The target is bacterial steroid delta-isomerase.

Target sequence: MTAIDPATASALDPATIVQRQLDAYNARDLDALLATYALDARQFAHPATLLASGAADLRARMAQRFAEPNLHARLLQRVVMGNIVIDHEEVTRTFPEGAGRVDMVVIYEVVDGKIQSASAQVSNQRLDAA

Starting nanobody sequence: EVQLVESGGGVVQPGGSLRLSCAASGFTISFYYLYWYRQAAGIERELIASIDTDFLPTYVDSVKGRFTISRDNSENTMYLQMNSLRAEDTGLYYCAAVSPANLRRPGPKADYWGQGTLVTVSS

Predicted structure:
Amino acid sequence: MTAIDPATASALDPATIVQRQLDAYNARDLDALLATYALDARQFAHPATLLASGAADLRARMAQRFAEPNLHARLLQRVVMGNIVIDHEEVTRTFPEGAGRVDMVVIYEVVDGKIQSASAQVSNQRLDAA
Amino acid sequence: EVQLVESGGGVVQPGGSLRLSCAASGFTISFYYLYWYRQAAGIERELIASIDTDFLPTYVDSVKGRFTISRDNSENTMYLQMNSLRAEDTGLYYCAAVSPANLRRPGPKADYWGQGTLVTVSS
């Protein structure tokens, strides 16, 4: 039998990779998060403002994000279209005025079982009740 | 030595524009949340605008639509474009940089502050 075993095929599935990234993000597990990204992956503020490029830059940027108190991304909806995964999230953040949240859409491109790019649009910042 | 240095302040008539710069040295702004504060005579320093590491800007109501915060990480510099200036915008303008770890407490807790640049709006 030459067919790829279902567990291996599922591990390479774009939605599975993006879910693993989300779980690592919420666990603030830097090693697990970086393992989901290609070594030359890039992160953007939508549409094309480069935020991080390559593994060392990604690690430095995400380490700083993980130092933020109260960080948590709640998945609201996921769309999968081939190797593109689009996550709509509500993200708990900390602002100068206090704790709050934003709405976020992230467009992931998954290539060969790794995130090759992530492009995020952030909106609707709001404070939690003090 | 770590510094934030503001520039671009000056005297301007009501309705005029100014562009402030905040140049960082001794550290890389790309990992910091950045803020503009202003202080009018006899009043406590107030936050007026912020921009995070995802380039998400925020503004207090009194400056929304008139002021634009931006950052250029490659130039290690933040900016404040101020349009439609009013007499109440007169004050000393400070920039500040905050690591995400220092956002645990209410109110601004900055790792670094600038010395300020004076903006005077007068007829």

Every structure and outcome here is computed rather than measured, with each design judged at its predicted binding interface.

## Trial 1

Problem: With the starting nanobody as the baseline, what does the replacement L103S in CDR3 do?

Solution: The variant ranks worse and is dropped. Binder L103 rests against target P69 and T94, and a small, polar serine probably cannot cover that surface. The variant has no reliable modelled placement, so its contacts are unknown.

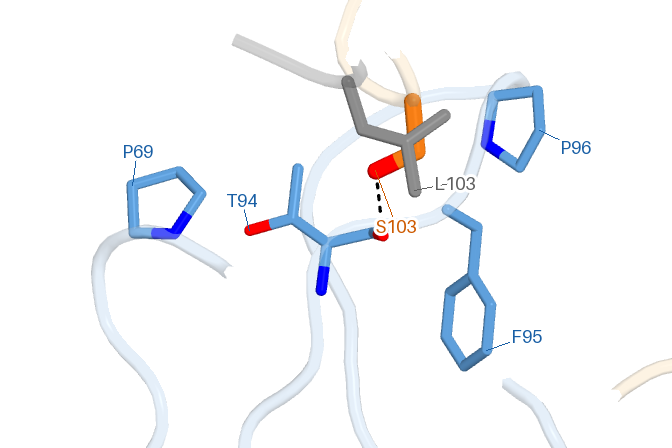
L103S, with the old side chain in gray, the new one in orange, and target P69, T94, F95 and P96 in blue. Only one of the repeated predictions is pictured each time, with dashes for its possible hydrogen bonds; the text counts only contacts that most of the models share.

## Trial 2

Problem: How does the binder fare with T58R in CDR2 and P100N in CDR3?

Solution: Predicted affinity is lower, so the baseline stays. Binder T58 touches target Q125, while binder P100 lies against target Q64, A67 and E68. A long, charged arginine or a polar asparagine could disturb these contacts, but the new pose is uncertain and neither replacement can be singled out.

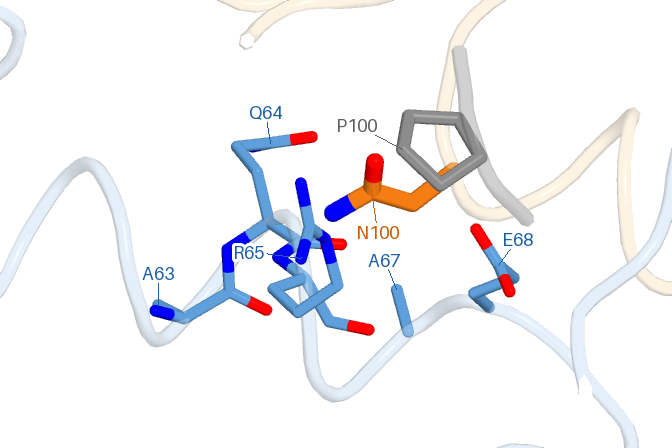
P100N, with the variant overlaid on the earlier pose, near target Q64, A67 and E68.

## Trial 3

Problem: What follows from F31L, which swaps an aromatic ring in CDR1 for a branched side chain?

Solution: This design is predicted to bind more tightly and becomes the baseline. Binder F31 lies along a target helix at A60, R61 and Q64, and leucine keeps the contacts with A60 and Q64. Nearby, binder Y33 gains a hydrogen bond to target R65. The smaller hydrophobic residue may let the loop settle more favorably.

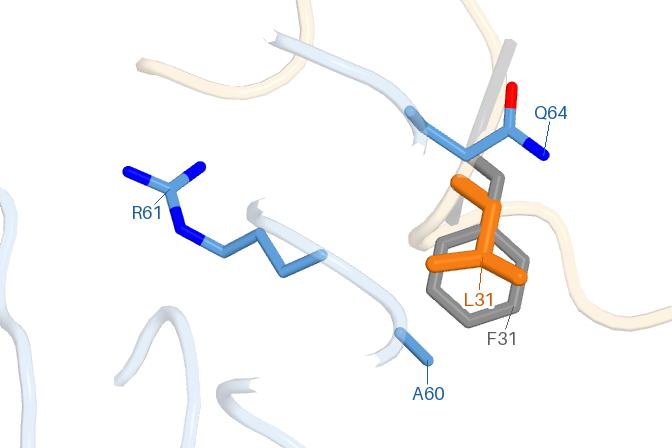
F31L beside target A60, R61 and Q64.

## Trial 4

Problem: What happens when Y33A in CDR1 is combined with D54K in CDR2?

Solution: The pair ranks far worse and is discarded. Binder Y33 hydrogen-bonds to target R65, E68 and R93, and binder D54 forms salt bridges with target R61 and R65. Alanine lacks the hydroxyl, and lysine would bring positive charge toward the arginines. Either could be costly, though there is no dependable new pose to examine.

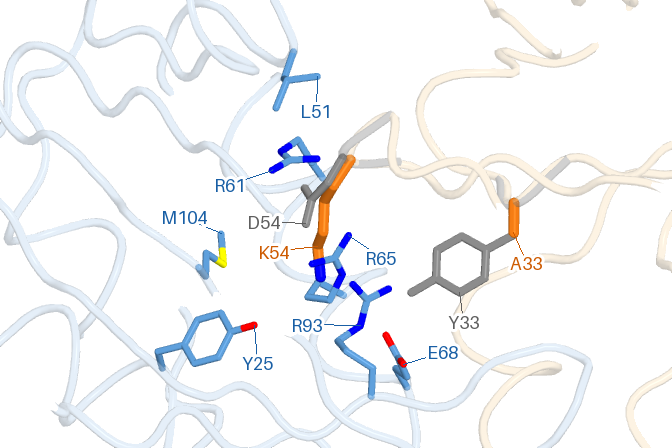
Y33A and D54K, overlaid on the earlier pose, among target R61, R65, E68 and R93.

## Trial 5

Problem: How do I29L and Y33R, both in CDR1, affect the design?

Solution: Predicted affinity is about the same, and the baseline is retained. Binder position 29 makes no lasting target contact with either residue. Binder R33 trades tyrosine's hydrogen bonds for a salt bridge with target E68 and a hydrogen bond to the backbone of target T94, but sits near the like charges of target R65 and R93. Gains and penalties may cancel in this pair.

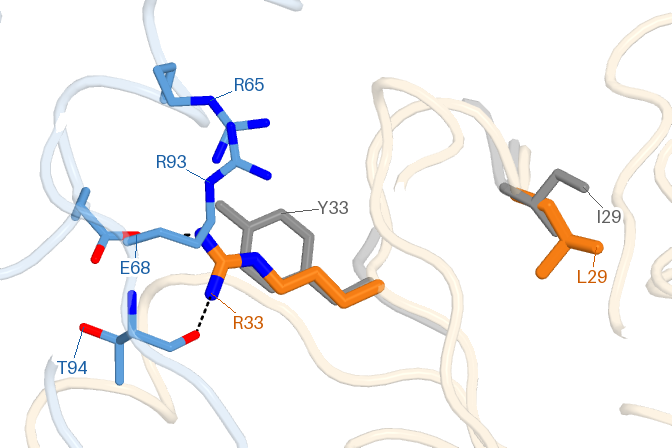
Y33R and I29L, shown with target R65, E68, R93 and T94.

## Trial 6

Problem: What is the effect of P57L in CDR2 together with R105P in CDR3?

Solution: The design ranks better, and both replacements enter the baseline. Binder position 57 has no steady partner before or after. R105 also has none, whereas P105 nestles against target T94 and G98. Elsewhere, binder L56 reaches target V102, and binder R104 leaves both target P69 and the like charge of target R28. Added packing and less repulsion may help, but this trial cannot divide the credit.

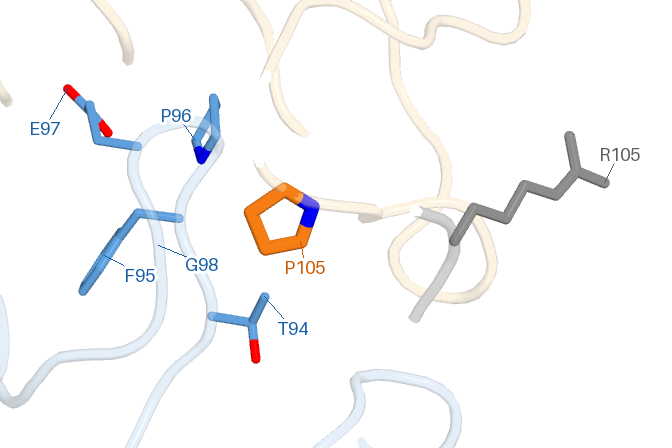
R105P, with the old binder overlaid on the new pose, beside target T94 through G98.

## Trial 7

Problem: What does P100N in CDR3 do on its own?

Solution: The variant is predicted to bind more weakly, so proline stays. Binder P100 touches target Q64 and E68. Asparagine keeps Q64 and hydrogen-bonds to its backbone, but gives up E68. Binder Y33 also loses its bond to target R65, and packing around target P96 is rearranged. The new contacts apparently do not repay the losses.

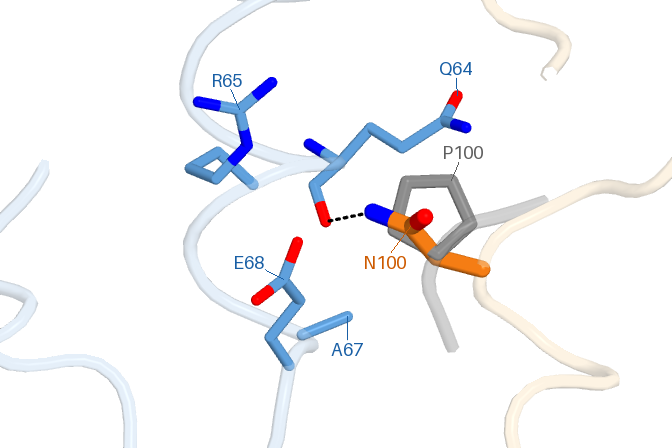
P100N next to target Q64, R65, A67 and E68.

## Trial 8

Problem: How does the binder respond to P108V, further along CDR3?

Solution: Predicted affinity is higher, and V108 joins the baseline. Binder P108 has no persistent contact with the target, while valine meets target P96, which binder Y35 and L47 also touch. Covering more of that nonpolar ring plausibly accounts for the gain.

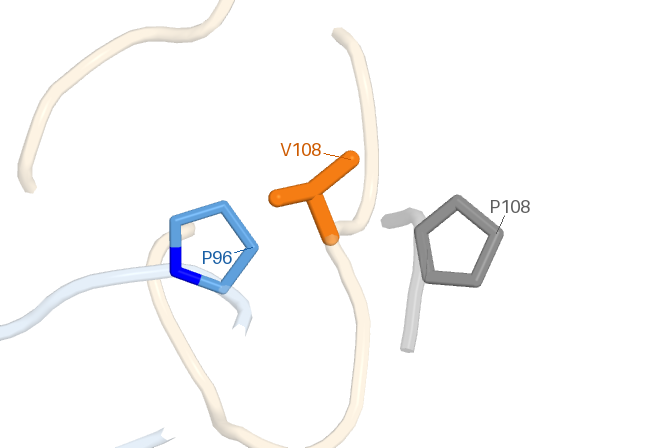
P108V beside target P96.

## Trial 9

Problem: With V108 now in the binder's CDR3, what does P100N do?

Solution: It ranks far worse and is not kept. Asparagine again bonds to the backbone of target Q64 and loses target E68. The salt bridge from binder D52 to target R65 disappears, as do the contacts of binder L47 with target P96 and binder P105 with target T94. Such scattered losses suggest that proline's rigid ring helps position the wider interface.

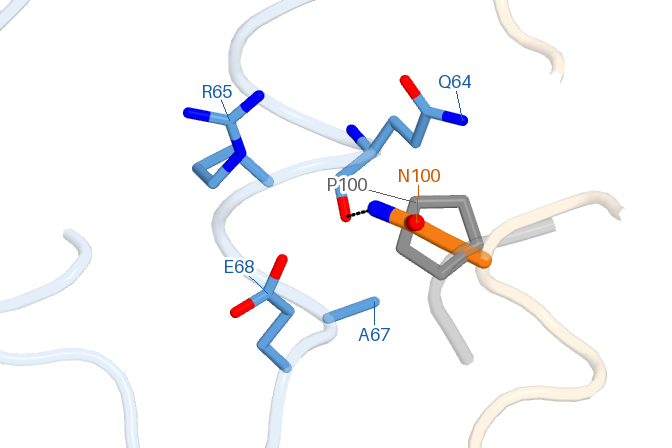
P100N with target Q64, R65, A67 and E68 around it.

## Trial 10

Problem: What comes of making Y33R alone in CDR1?

Solution: Predicted affinity is far lower, and tyrosine remains. Neutral binder Y33 hydrogen-bonds to target R65, E68 and R93, accommodating both kinds of charge. Arginine pairs with target E68 and bonds to the T94 backbone, but approaches the positive R65 and R93. Repulsion is a likely cost, yet the same charges meet without a net penalty in trial 5. That variant includes I29L and has an earlier baseline, and the contacts do not explain the difference.

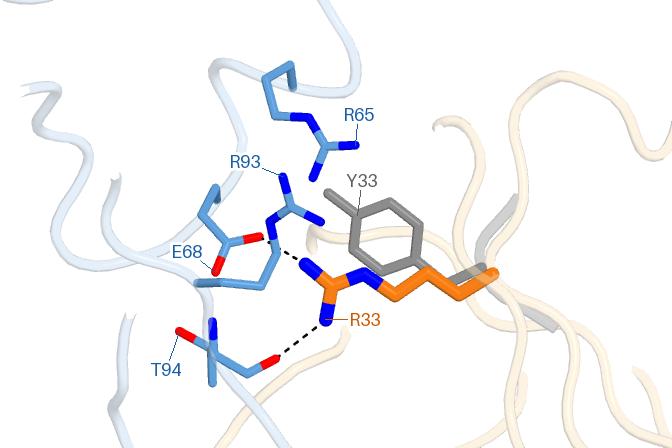
Y33R among target R65, E68, R93 and T94.

## Trial 11

Problem: What happens when P105R restores the starting residue at this CDR3 position?

Solution: The reversal ranks worse, so P105 is kept. Arginine loses proline's packing against target T94 and G98 and finds no stable partner. Binder L103 picks up target P69, but the backbone hydrogen bond between binder G107 and target P96 goes. This isolates a benefit of P105, probably from both packing and loop shape.

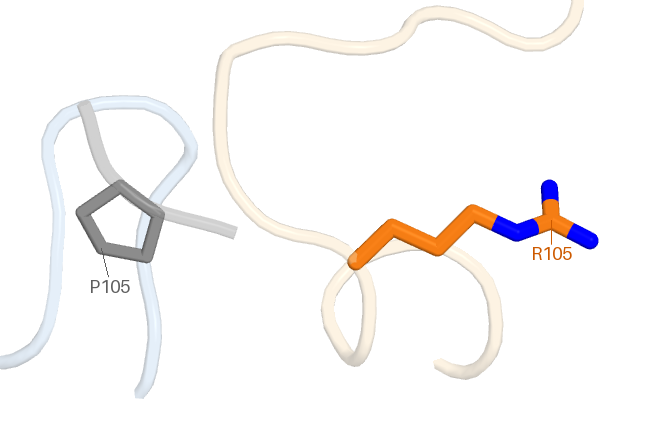
P105R, with the old binder overlaid on the new pose and no target residue near enough to draw.

## Trial 12

Problem: How does T53V, which puts a methyl in place of a hydroxyl in CDR2, compare with the baseline?

Solution: It is predicted to bind far more weakly and is set aside. Valine preserves the binder's backbone hydrogen bond to target R61 but cannot make threonine's side-chain bond to target R65. Binder D52 also loses its salt bridge with R65. Since the size barely changes, the missing hydroxyl is the likely cause.

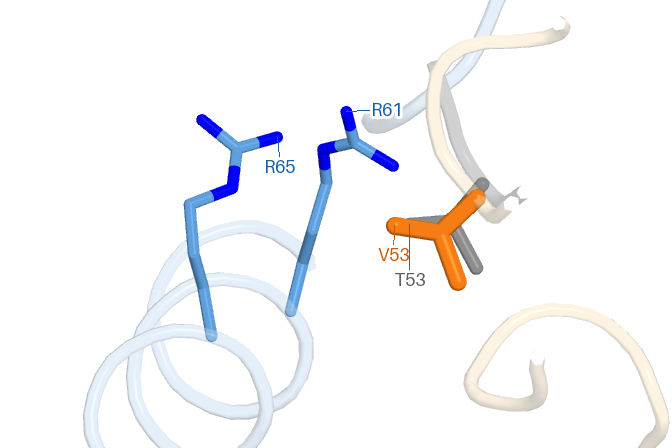
T53V beside target R61 and R65.

## Trial 13

Problem: What does an aromatic side chain in CDR3, through P100Y, do?

Solution: The design ranks far worse, leaving the baseline unchanged. Tyrosine retains proline's contacts with target Q64 and E68 and adds a hydrogen bond to target R65. However, binder Y33 loses its bonds to target R65 and E68, and binder L103 loses E68 too. The bulky ring appears to disrupt its neighbors' interactions.

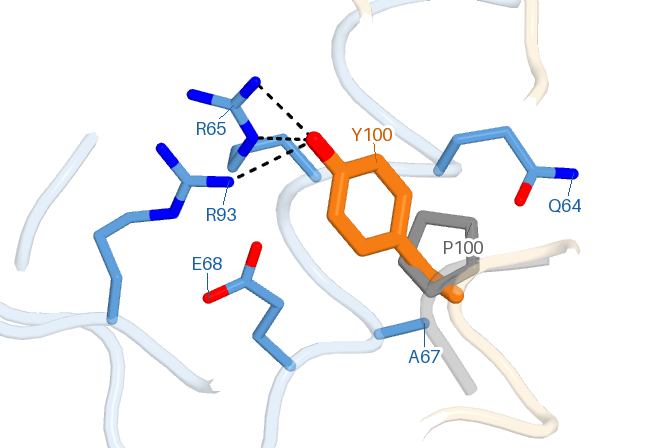
P100Y near target Q64, R65, E68 and R93.

## Trial 14

Problem: What results from pairing D54L in CDR2 with P105L in CDR3?

Solution: Predicted affinity is much lower, and neither replacement is adopted. Binder L54 touches target M104 and V122 but forfeits aspartate's salt bridges with target R61 and R65. Binder D52 also loses its bridge to R65. Binder L105 still meets target T94 and G98 and adds A99. Lost charge pairing is a plausible explanation, though the two replacements are not separated.

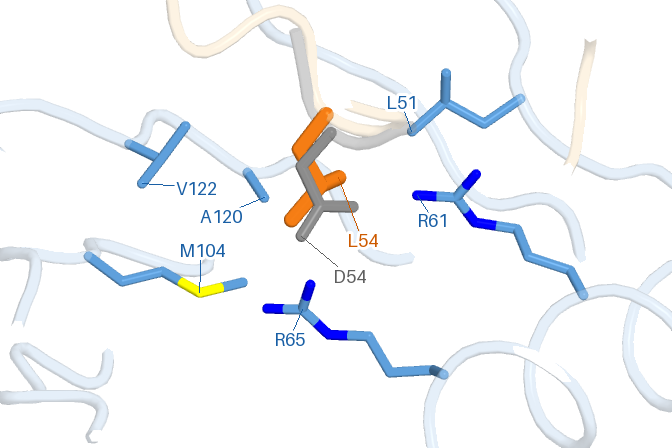
D54L with target R61, R65, M104 and V122.

## Trial 15

Problem: How does S99H in CDR3 change the ranking?

Solution: The variant ranks far worse, so serine stays. Binder S99 only grazes target Q64, and histidine merely brushes Q64 and A67, while binder L31 loses touch with target A60. These small contact changes do not explain so large a drop.

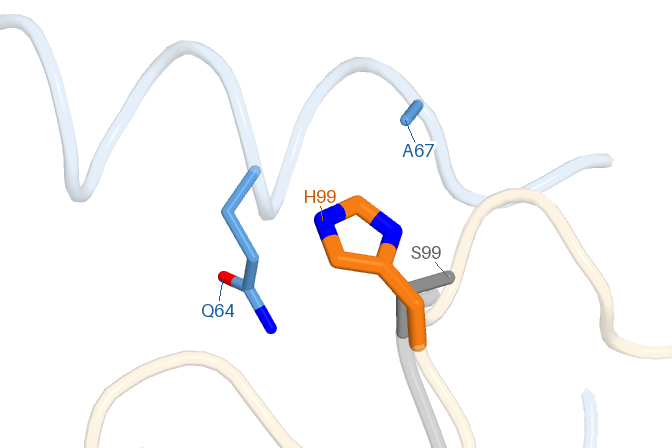
S99H near target Q64 and A67.

## Trial 16

Problem: What does T53S do, keeping the hydroxyl in CDR2 while removing a methyl?

Solution: The variant is predicted to bind more weakly, and threonine is retained. Binder S53 makes the same hydrogen bonds to target R61 and R65, so contacts alone do not explain the loss. Given the larger drop with valine, the hydroxyl seems to matter most, while threonine's methyl may help orient it.

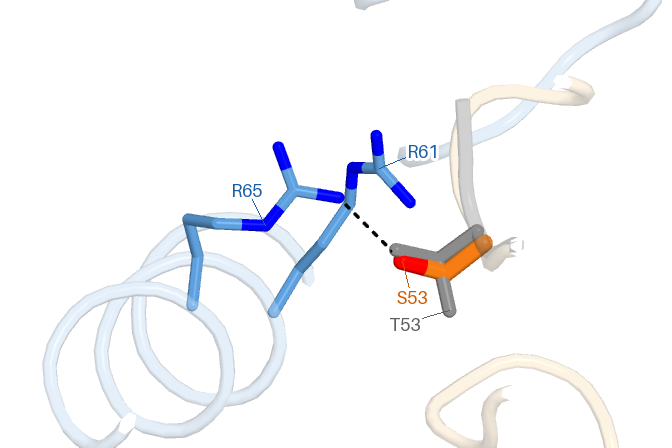
T53S beside target R61 and R65.

## What the predictions favor

The best design carries F31L, P57L, R105P and P108V. It ranks far better than the start, and its interface is predicted with confidence.

Final sequence: EVQLVESGGGVVQPGGSLRLSCAASGFTISLYYLYWYRQAAGIERELIASIDTDFLLTYVDSVKGRFTISRDNSENTMYLQMNSLRAEDTGLYYCAAVSPANLRPPGVKADYWGQGTLVTVSS

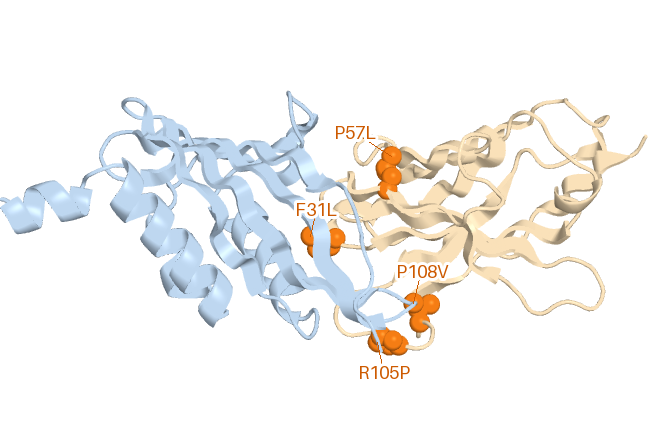
The final complex, with the target in pale blue, the binder in pale orange, and F31L, P57L, R105P and P108V as orange spheres.

Around target R61, R65, E68 and R93, the predictions favor a polar network from the binder: acidic D52 and D54 for the arginines, with neutral hydroxyls at Y33 and T53.

Nonpolar packing surrounds that network. Binder L31 and P100 fit along the helix bearing target Q64. Binder Y35, L47, L103, P105 and V108 cover the target stretch from T94 to G98, where binder G107 adds a backbone hydrogen bond. Binder F55 and L56 lie against the target's strands, although no trial varies them, and the contribution of binder L57 is never isolated.

The predictions argue for keeping proline at binder positions 100 and 105, threonine at 53 and probably the acid at 54. They disfavor serine at 103, histidine at 99 and, in the final design, arginine at 33. Above all, they favor avoiding new contacts that come at the expense of the bonds around target R65.